# Designing a minibinder against a bacterial MarR-family regulator

The target was a bacterial DNA-binding transcriptional regulator of the MarR family.

Target sequence: MTPGPARDDGRDPSGTASEEPLTKEDFEALARFRSAIRRYLRFSEETVRQHDVTPQQYQLLLALKGFPGREWATVRELAERLQLRHHSVVELVTRAQGQDLVARAPDPDDRRAVRVTLTARGDALLGRLAALHRDELRRMDAALTLPAWHESA

Starting 68-residue binder: DAGRMTKRQLFLNMAALKILYDELMSGNGFVHEFIYSLFQKFVRRIRRGTDDPEIHELLDEYEREVNQ

A model of the two together, with the target as the first chain:
């Protein structure tokens, strides 16, 4: 079997074999993937709002719970992890503290730093929200995993 | 070998990665953790699926911008 000129895009007689074009089915799969992503994000926003939490607060709680090797993080470390400016994280932590979801404490090793931890209420709320997100992801599994497109033989 | 992508598979995975990248860059300054984890999974999959240096440079750029 030799490659034909049409497979090599049909430009130059000295060209090489062309790439196989994407099919309609490929575009349908990409559209389903994009739709699933947007549907999940809408679900997440609605779910956290129903629990009086913003998407930003949810991400803060996740960052704290998942912070490597510790049960706390400084405001600077959270800013780096969340990709936010320092003052935005200060505001976010202040609001979360006002809802009793996190607490501040002085850092004993650096008097200029503030440690942030989850409260018991914050940890319980995070657990509930995380379970709801996990359950939704399970319902969407096939659309979000994006199949390997194996056409053949 | 078993982990290598065809050109078609590479294009489709790169297109999906671009969808994830666009969501991460448009998220009002916040990165939804699941979307980020899925982005990282696709980056790892593509890195394993090709040795093309231009693709690896593009993945490096995407990661820098997402983590910025």

All structures and effects on binding reported here came from computation, and none was measured in an experiment.

## 1. Binder positions 12, 23 and 31

The first mutant had isoleucine in place of Leu12, tyrosine in place of Glu23 and glycine in place of Val31. In helix 1, Leu12 had rested against target Leu22, Asp26 and Leu30, while Glu23 met target Ile37 and Leu41 and formed a salt bridge with Arg38. Loop residue Val31 had grazed target Gln59.

The prediction was that, if these substitutions were made, the binder would bind worse, so the starting design remained the incumbent. Ile12 added target Trp149, but Tyr23 retained only Ile37, and beside Gly31 the binder's Phe30 changed partners. The lost salt bridge and a more flexible loop were both plausible costs.

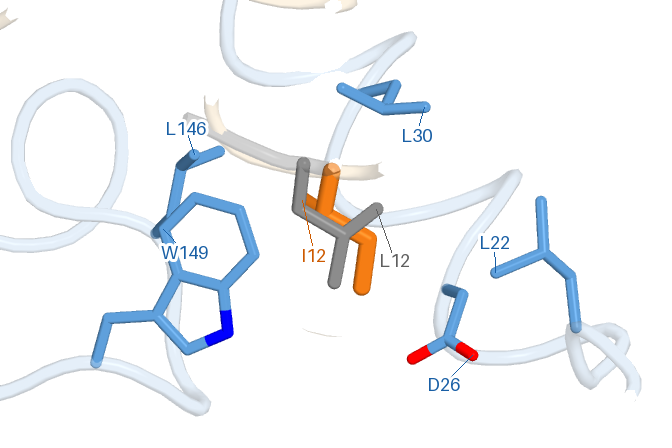
Isoleucine in place of binder Leu12 near target Leu22, Asp26, Leu30 and Trp149, with the old side chain gray, the new one orange and target residues blue. Throughout, dashed lines are the polar contacts of just the one model drawn; a bond that most other predictions lack is treated as absent in the text.

## 2. Binder positions 7 and 32

This mutant carried arginine in place of Lys7 and aspartate in place of His32. Lys7, in helix 1, had lain against target Glu19. His32, in the loop before helix 2, had touched target Leu41 and hydrogen-bonded to Ser44.

With these substitutions, the modelled association seemed to improve, and the mutant became the incumbent. Arg7 formed a salt bridge with target Glu19, while Asp32 kept Leu41 but not the hydrogen bond. The charge pair may have helped, as may aspartate's ability to cap the start of a helix.

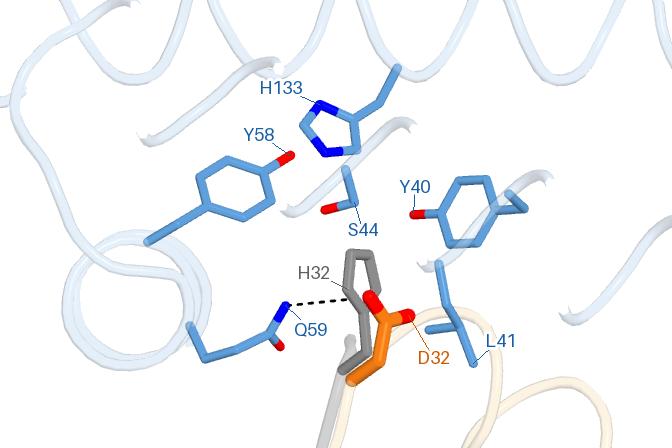
Aspartate in place of binder His32, with target Tyr40, Leu41, Ser44 and Gln59.

## 3. Binder positions 1, 18 and 34

Glutamate was introduced in place of Asp1, methionine in place of Lys18 and lysine in place of Phe34. Only Phe34, in helix 2, had engaged the target consistently, at Tyr40, Leu137 and Leu144.

Following these substitutions, the complex showed impaired predicted binding. Lys34 no longer reached target Leu144, and binder Leu38 lost target Phe33. Replacing an aromatic ring with a charge in this hydrophobic patch was the likeliest cause.

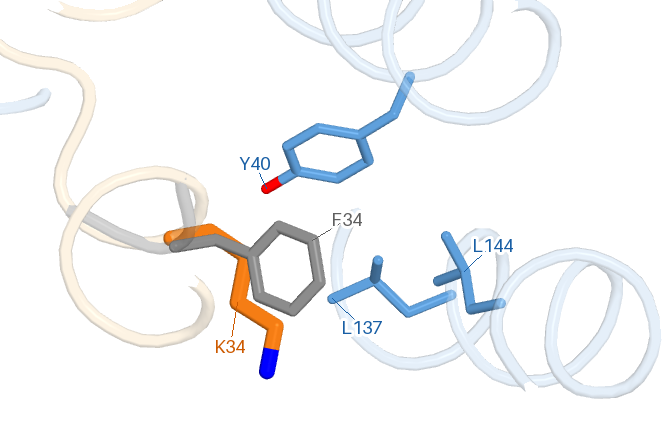
Lysine in place of binder Phe34, with target Tyr40, Leu137 and Leu144.

## 4. Binder positions 18 and 35

Leucine was used in place of both Lys18 and Ile35. Lys18 had made no lasting target contact, whereas Ile35, in helix 2, had leaned on target Ile37 and Leu41.

With the pair in place, computed binding was weaker than for the incumbent. Leu18 stayed clear of the target, and both Leu35 and binder Glu23 lost target Leu41. Isoleucine's branching near the backbone may have fitted this surface better.

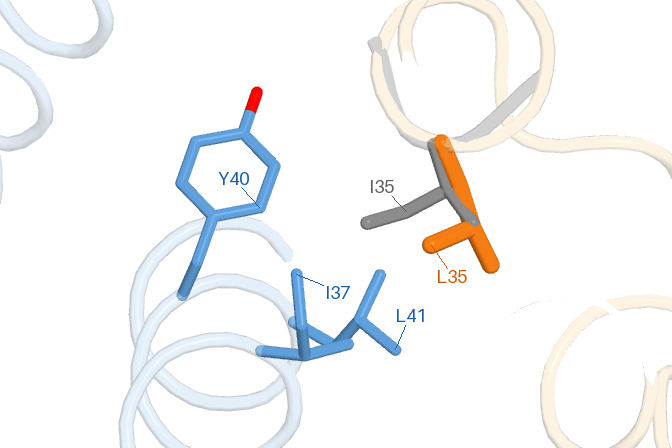
Leucine in place of binder Ile35, with target Ile37, Tyr40 and Leu41.

## 5. Binder positions 1, 11 and 32

The substitutions were glutamate in place of Asp1, isoleucine in place of Phe11 and leucine in place of Asp32. Phe11, in helix 1, had touched target Leu22, and Asp32 target Leu41; Asp1 had no regular partner.

Grafting these onto the incumbent loosened its predicted grip. Ile11 and Leu32 kept those partners, but binder Arg7 lost its salt bridge to target Glu19. That loss, or the removal of a possible helix cap at position 32, could have contributed.

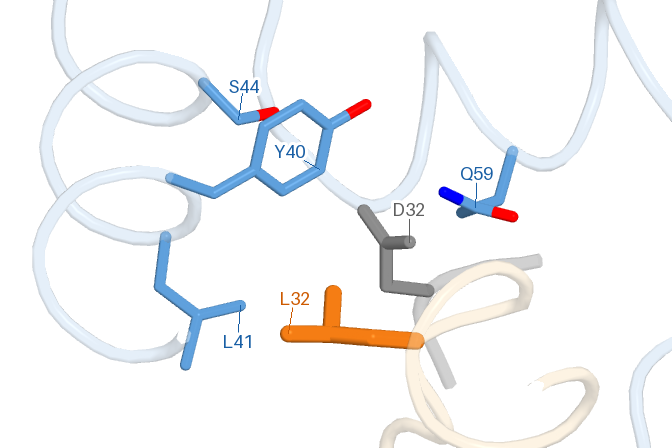
Leucine in place of binder Asp32, with target Tyr40, Leu41, Ser44 and Gln59.

## 6. Binder positions 1 and 30

This mutant had tyrosine in place of Asp1, which lay outside the interface, and aspartate in place of Phe30, a loop residue that had rested on target Gln56.

The computed binding call was a loss. Asp30 still met target Gln56 and Tyr1 found no partner, but the binder settled differently. A short, charged side chain probably covered this site less well than a ring.

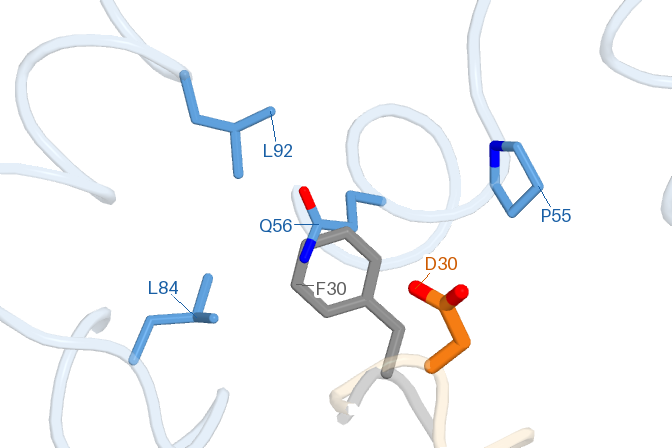
Aspartate in place of binder Phe30, with target Pro55, Gln56, Leu84 and Leu92.

## 7. Binder positions 8, 12 and 45

Histidine was introduced in place of both Arg8 and Arg45, and tyrosine in place of Leu12. Arg8, in helix 1, had formed a salt bridge with target Asp26. Leu12 had contacted target Leu22, Asp26, Leu30 and Trp149, and Arg45, in helix 2, target His150.

If so altered, the binder was expected to bind worse. His8 hydrogen-bonded to target Asp26 and the Pro21 backbone, His45 met Trp149, and Tyr12 traded Trp149 for Ala29, Pro147 and Ala148. The binder moved, and the salt bridges from positions 7 and 8 disappeared, which may have outweighed the added contacts.

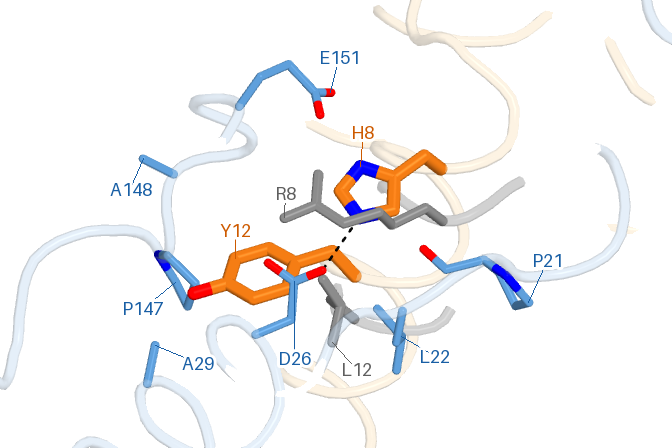
Tyrosine in place of binder Leu12 and histidine in place of Arg8, with target Pro21, Leu22, Asp26, Ala29, Pro147 and Ala148.

## 8. Binder positions 11 and 32

The mutant carried tyrosine in place of Phe11 and arginine in place of Asp32, which had touched target Leu22 and Leu41, respectively.

With these substitutions, the modelled association seemed to deteriorate sharply. Tyr11 kept its partner, but Arg32 had none. The binder was displaced, and its Glu33 lost a backbone hydrogen bond to target Gln59. A long, positive side chain at position 32 probably disturbed the loop.

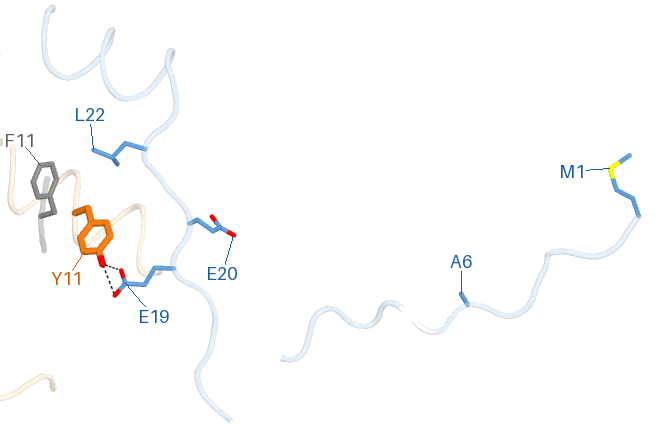
Tyrosine in place of binder Phe11, with target Glu19, Glu20 and Leu22.

## 9. Binder positions 20 and 58

Alanine was used in place of Leu20 and phenylalanine in place of Leu58. Leu20, in helix 1, had sat against target Phe33 and Ile37; Leu58, in helix 3, lay off the interface.

Following these substitutions, the complex showed severely impaired predicted binding. Neither new residue engaged the target, although binder Leu38 gained target Ile37. Alanine probably left a gap in the hydrophobic interface, though Phe58 might also have strained the binder's fold.

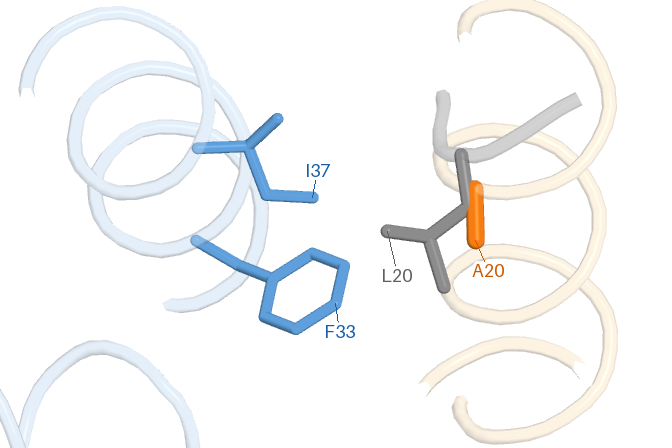
Alanine in place of binder Leu20, with target Phe33 and Ile37.

## 10. Binder positions 20, 34 and 36

This mutant had histidine in place of Leu20, methionine in place of Phe34 and serine in place of Tyr36. Leu20 had contacted target Phe33 and Ile37, and Phe34 target Tyr40, Leu137 and Leu144. Tyr36, in helix 2, had no consistent partner.

With all three in place, computed binding was far weaker than for the incumbent. The binder could not be positioned reliably, so its contacts were unknown. Altering two hydrophobic anchors at once was a plausible cause.

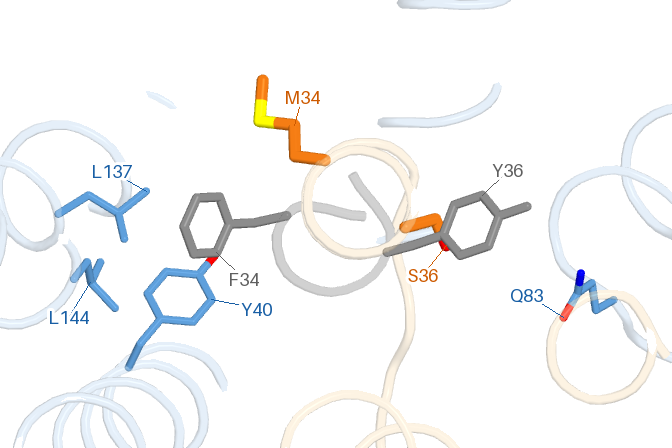
Methionine in place of binder Phe34 and serine in place of Tyr36, overlaid on the incumbent's pose, with target Tyr40, Gln83, Leu137 and Leu144.

## 11. Binder positions 5, 10 and 23

The substitutions were aspartate in place of Met5, lysine in place of Leu10 and tryptophan in place of Glu23. Met5, just before helix 1, had brushed target Trp149, and Leu10 had no partner. Glu23 had met target Ile37 and Leu41 and paired with Arg38.

Grafting these onto the incumbent greatly loosened its predicted grip. Asp5 and Lys10 made no lasting contact, Trp23 retained only target Leu41, and binder Arg7 lost its salt bridge. Like tyrosine earlier, tryptophan could not supply a charge for target Arg38 and may have been too bulky.

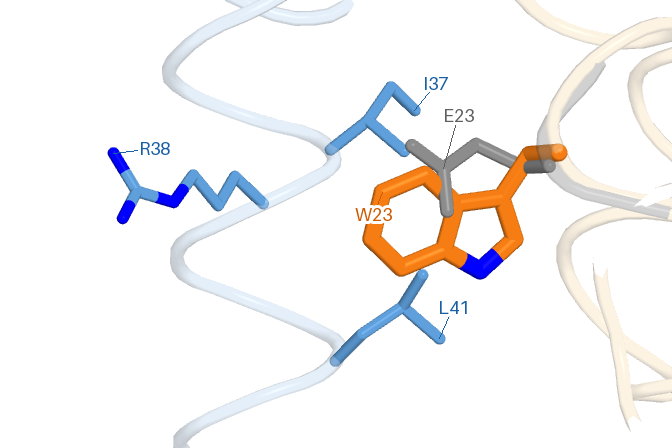
Tryptophan in place of binder Glu23, with target Ile37, Arg38 and Leu41.

## 12. Binder positions 5, 17 and 30

Phenylalanine was introduced in place of Met5, alanine in place of Leu17 and tyrosine in place of Phe30. Met5 had grazed target Trp149 and Phe30 had touched target Gln56; Leu17, in helix 1, had no partner.

The computed binding call was a gain, and this mutant became the incumbent. The binder repositioned, with Tyr30 lying against target Pro55, Gln56 and Gln59 and hydrogen-bonding to Glu45. Phe5 and Ala17 made no regular contact, so a ring bearing a hydroxyl was the likeliest explanation, though it was not tested alone.

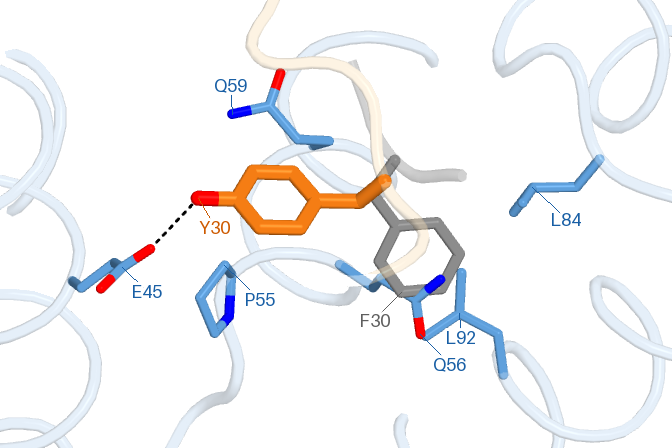
Tyrosine in place of binder Phe30, with target Glu45, Pro55, Gln56 and Gln59.

## 13. Binder positions 28 and 31

This mutant carried lysine in place of Asn28 and isoleucine in place of Val31, both in the loop between helices 1 and 2. Asn28 had no partner, and Val31 had only skimmed target Gln59.

If given both, the binder was predicted to bind better, and the mutant became the incumbent. Lys28 formed a salt bridge with target Glu45, and Ile31 lightly touched Gln59 and Leu82. Binder Asp32 gained target Tyr40, while Tyr30 lost Gln59. The new charge pair probably contributed.

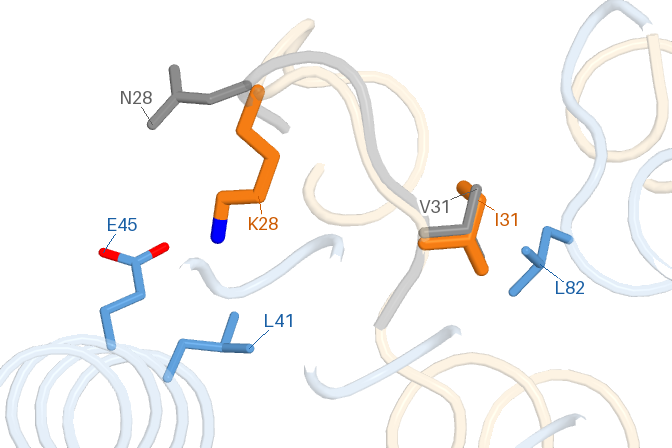
Isoleucine in place of binder Val31 and lysine in place of Asn28, with target Leu41, Glu45 and Leu82.

## 14. Binder positions 32 and 45

Valine was used in place of Asp32 and tyrosine in place of Arg45. Asp32 had contacted target Tyr40 and Leu41 and hydrogen-bonded to Gln59; Arg45 had formed a salt bridge with target Glu151.

With these substitutions, the modelled association seemed to deteriorate markedly. Val32 kept only target Leu41, Tyr45 had no partner, and binder Ile35 lost target Tyr40. Together with the leucine and arginine mutants, this suggested that position 32 suited a small polar side chain.

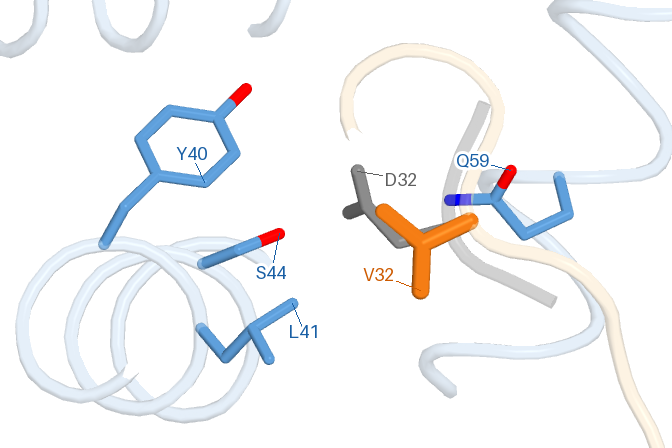
Valine in place of binder Asp32, with target Tyr40, Leu41, Ser44 and Gln59.

## 15. Binder positions 2 and 31

The mutant had histidine in place of Ala2, near the N terminus, and glutamine in place of Ile31. Ala2 had brushed target Ser152, and Ile31 target Gln59 and Leu82.

Following these substitutions, the complex showed essentially unchanged predicted binding, and the incumbent was retained. His2 had no partner, Gln31 met target Gln83, and binder Arg8 and Asp32 gained polar contacts with target Glu20 and Tyr40, respectively. These additions brought no evident benefit.

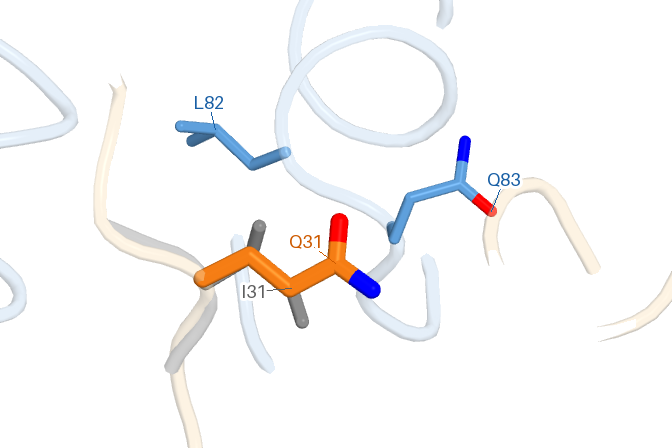
Glutamine in place of binder Ile31, with target Leu82 and Gln83.

## 16. Binder positions 12 and 33

The substitutions were isoleucine in place of Leu12 and aspartate in place of Glu33. Leu12 had touched target Leu22, Asp26, Leu30 and Trp149. Glu33, at the start of helix 2, had made a backbone hydrogen bond to target Gln59.

With both in place, computed binding was about the same as for the incumbent, which was kept. Ile12 lost only target Leu30, and Asp33 preserved the backbone bond. This suggested that the first mutant's cost arose at position 23 or 31.

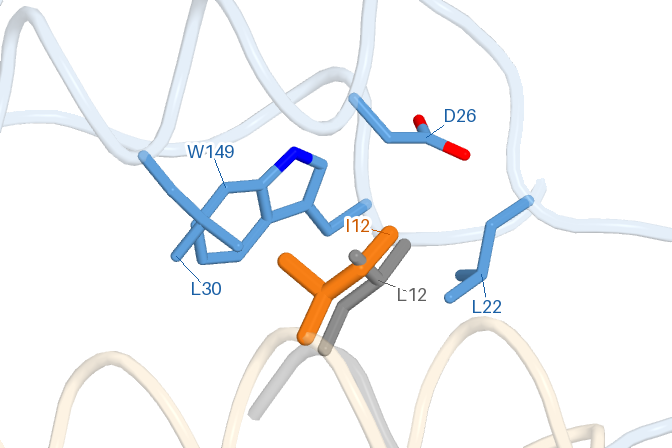
Isoleucine in place of binder Leu12, with target Leu22, Asp26, Leu30 and Trp149.

## 17. Binder positions 45 and 48

Aspartate was introduced in place of Arg45 and lysine in place of Arg48, both in helix 2. Arg45 had formed a salt bridge with target Glu151, which Arg48 had grazed.

Grafting these onto the incumbent left its predicted grip about unchanged, and they were not adopted. Asp45 only brushed target Glu151, and Lys48 had no partner. This peripheral salt bridge thus appeared dispensable, pointing to Val32 as the likelier problem in mutant 14.

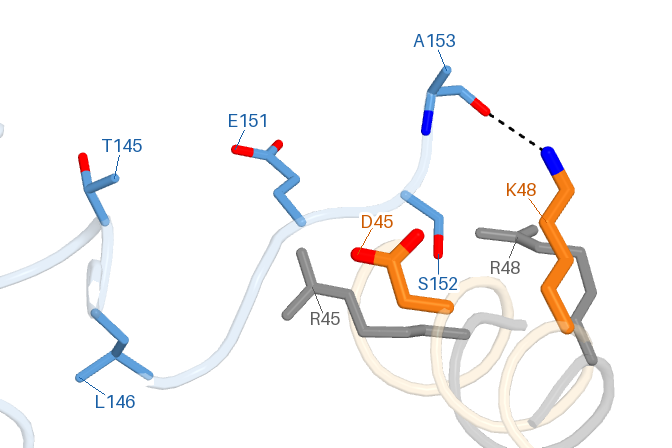
Aspartate in place of binder Arg45 and lysine in place of Arg48, with target Leu146, Glu151 and Ser152.

## What the predictions favored

The best design was mutant 13, which carried Phe5, Arg7, Ala17, Lys28, Tyr30, Ile31 and Asp32. Its interface was confidently modelled, and its predicted binding was far better than that of the starting design.

Final sequence: DAGRFTRRQLFLNMAAAKILYDELMSGKGYIDEFIYSLFQKFVRRIRRGTDDPEIHELLDEYEREVNQ

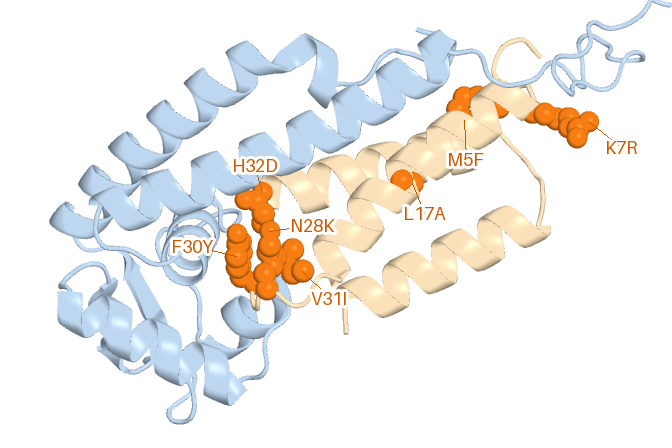
The final complex, with the target pale blue, the binder pale orange and side chains that differ from the start as orange spheres.

The predictions favored a hydrophobic face across helices 1 and 2. Binder Leu12, Ala15, Ala16, Ile19, Leu20, Leu38 and Phe42 covered the target surface around Leu30, Phe33 and Ile37. Binder Phe34 met target Tyr40, Leu137 and Leu144, and Ile35 met Ile37, Tyr40 and Leu41. Mutants that shrank position 20 or made it polar, replaced the ring at 34 or changed the branching at 35 all lost predicted binding.

Around this face, the predictions favored polar partners: binder Lys28 and Tyr30 for target Glu45, Asp32 for Gln59, and Arg8 for Asp26. Binder Arg7 was also retained, finally hydrogen-bonding to the target Ser18 backbone. So was Glu23, although its salt bridge was absent from the final model. Positions 31 and 45 appeared more permissive.

Because substitutions were always made in groups, each preference remained an inference. On that basis, the predictions argued against aromatics at binder position 23, aspartate at 30, and aliphatic or long, positive side chains at 32.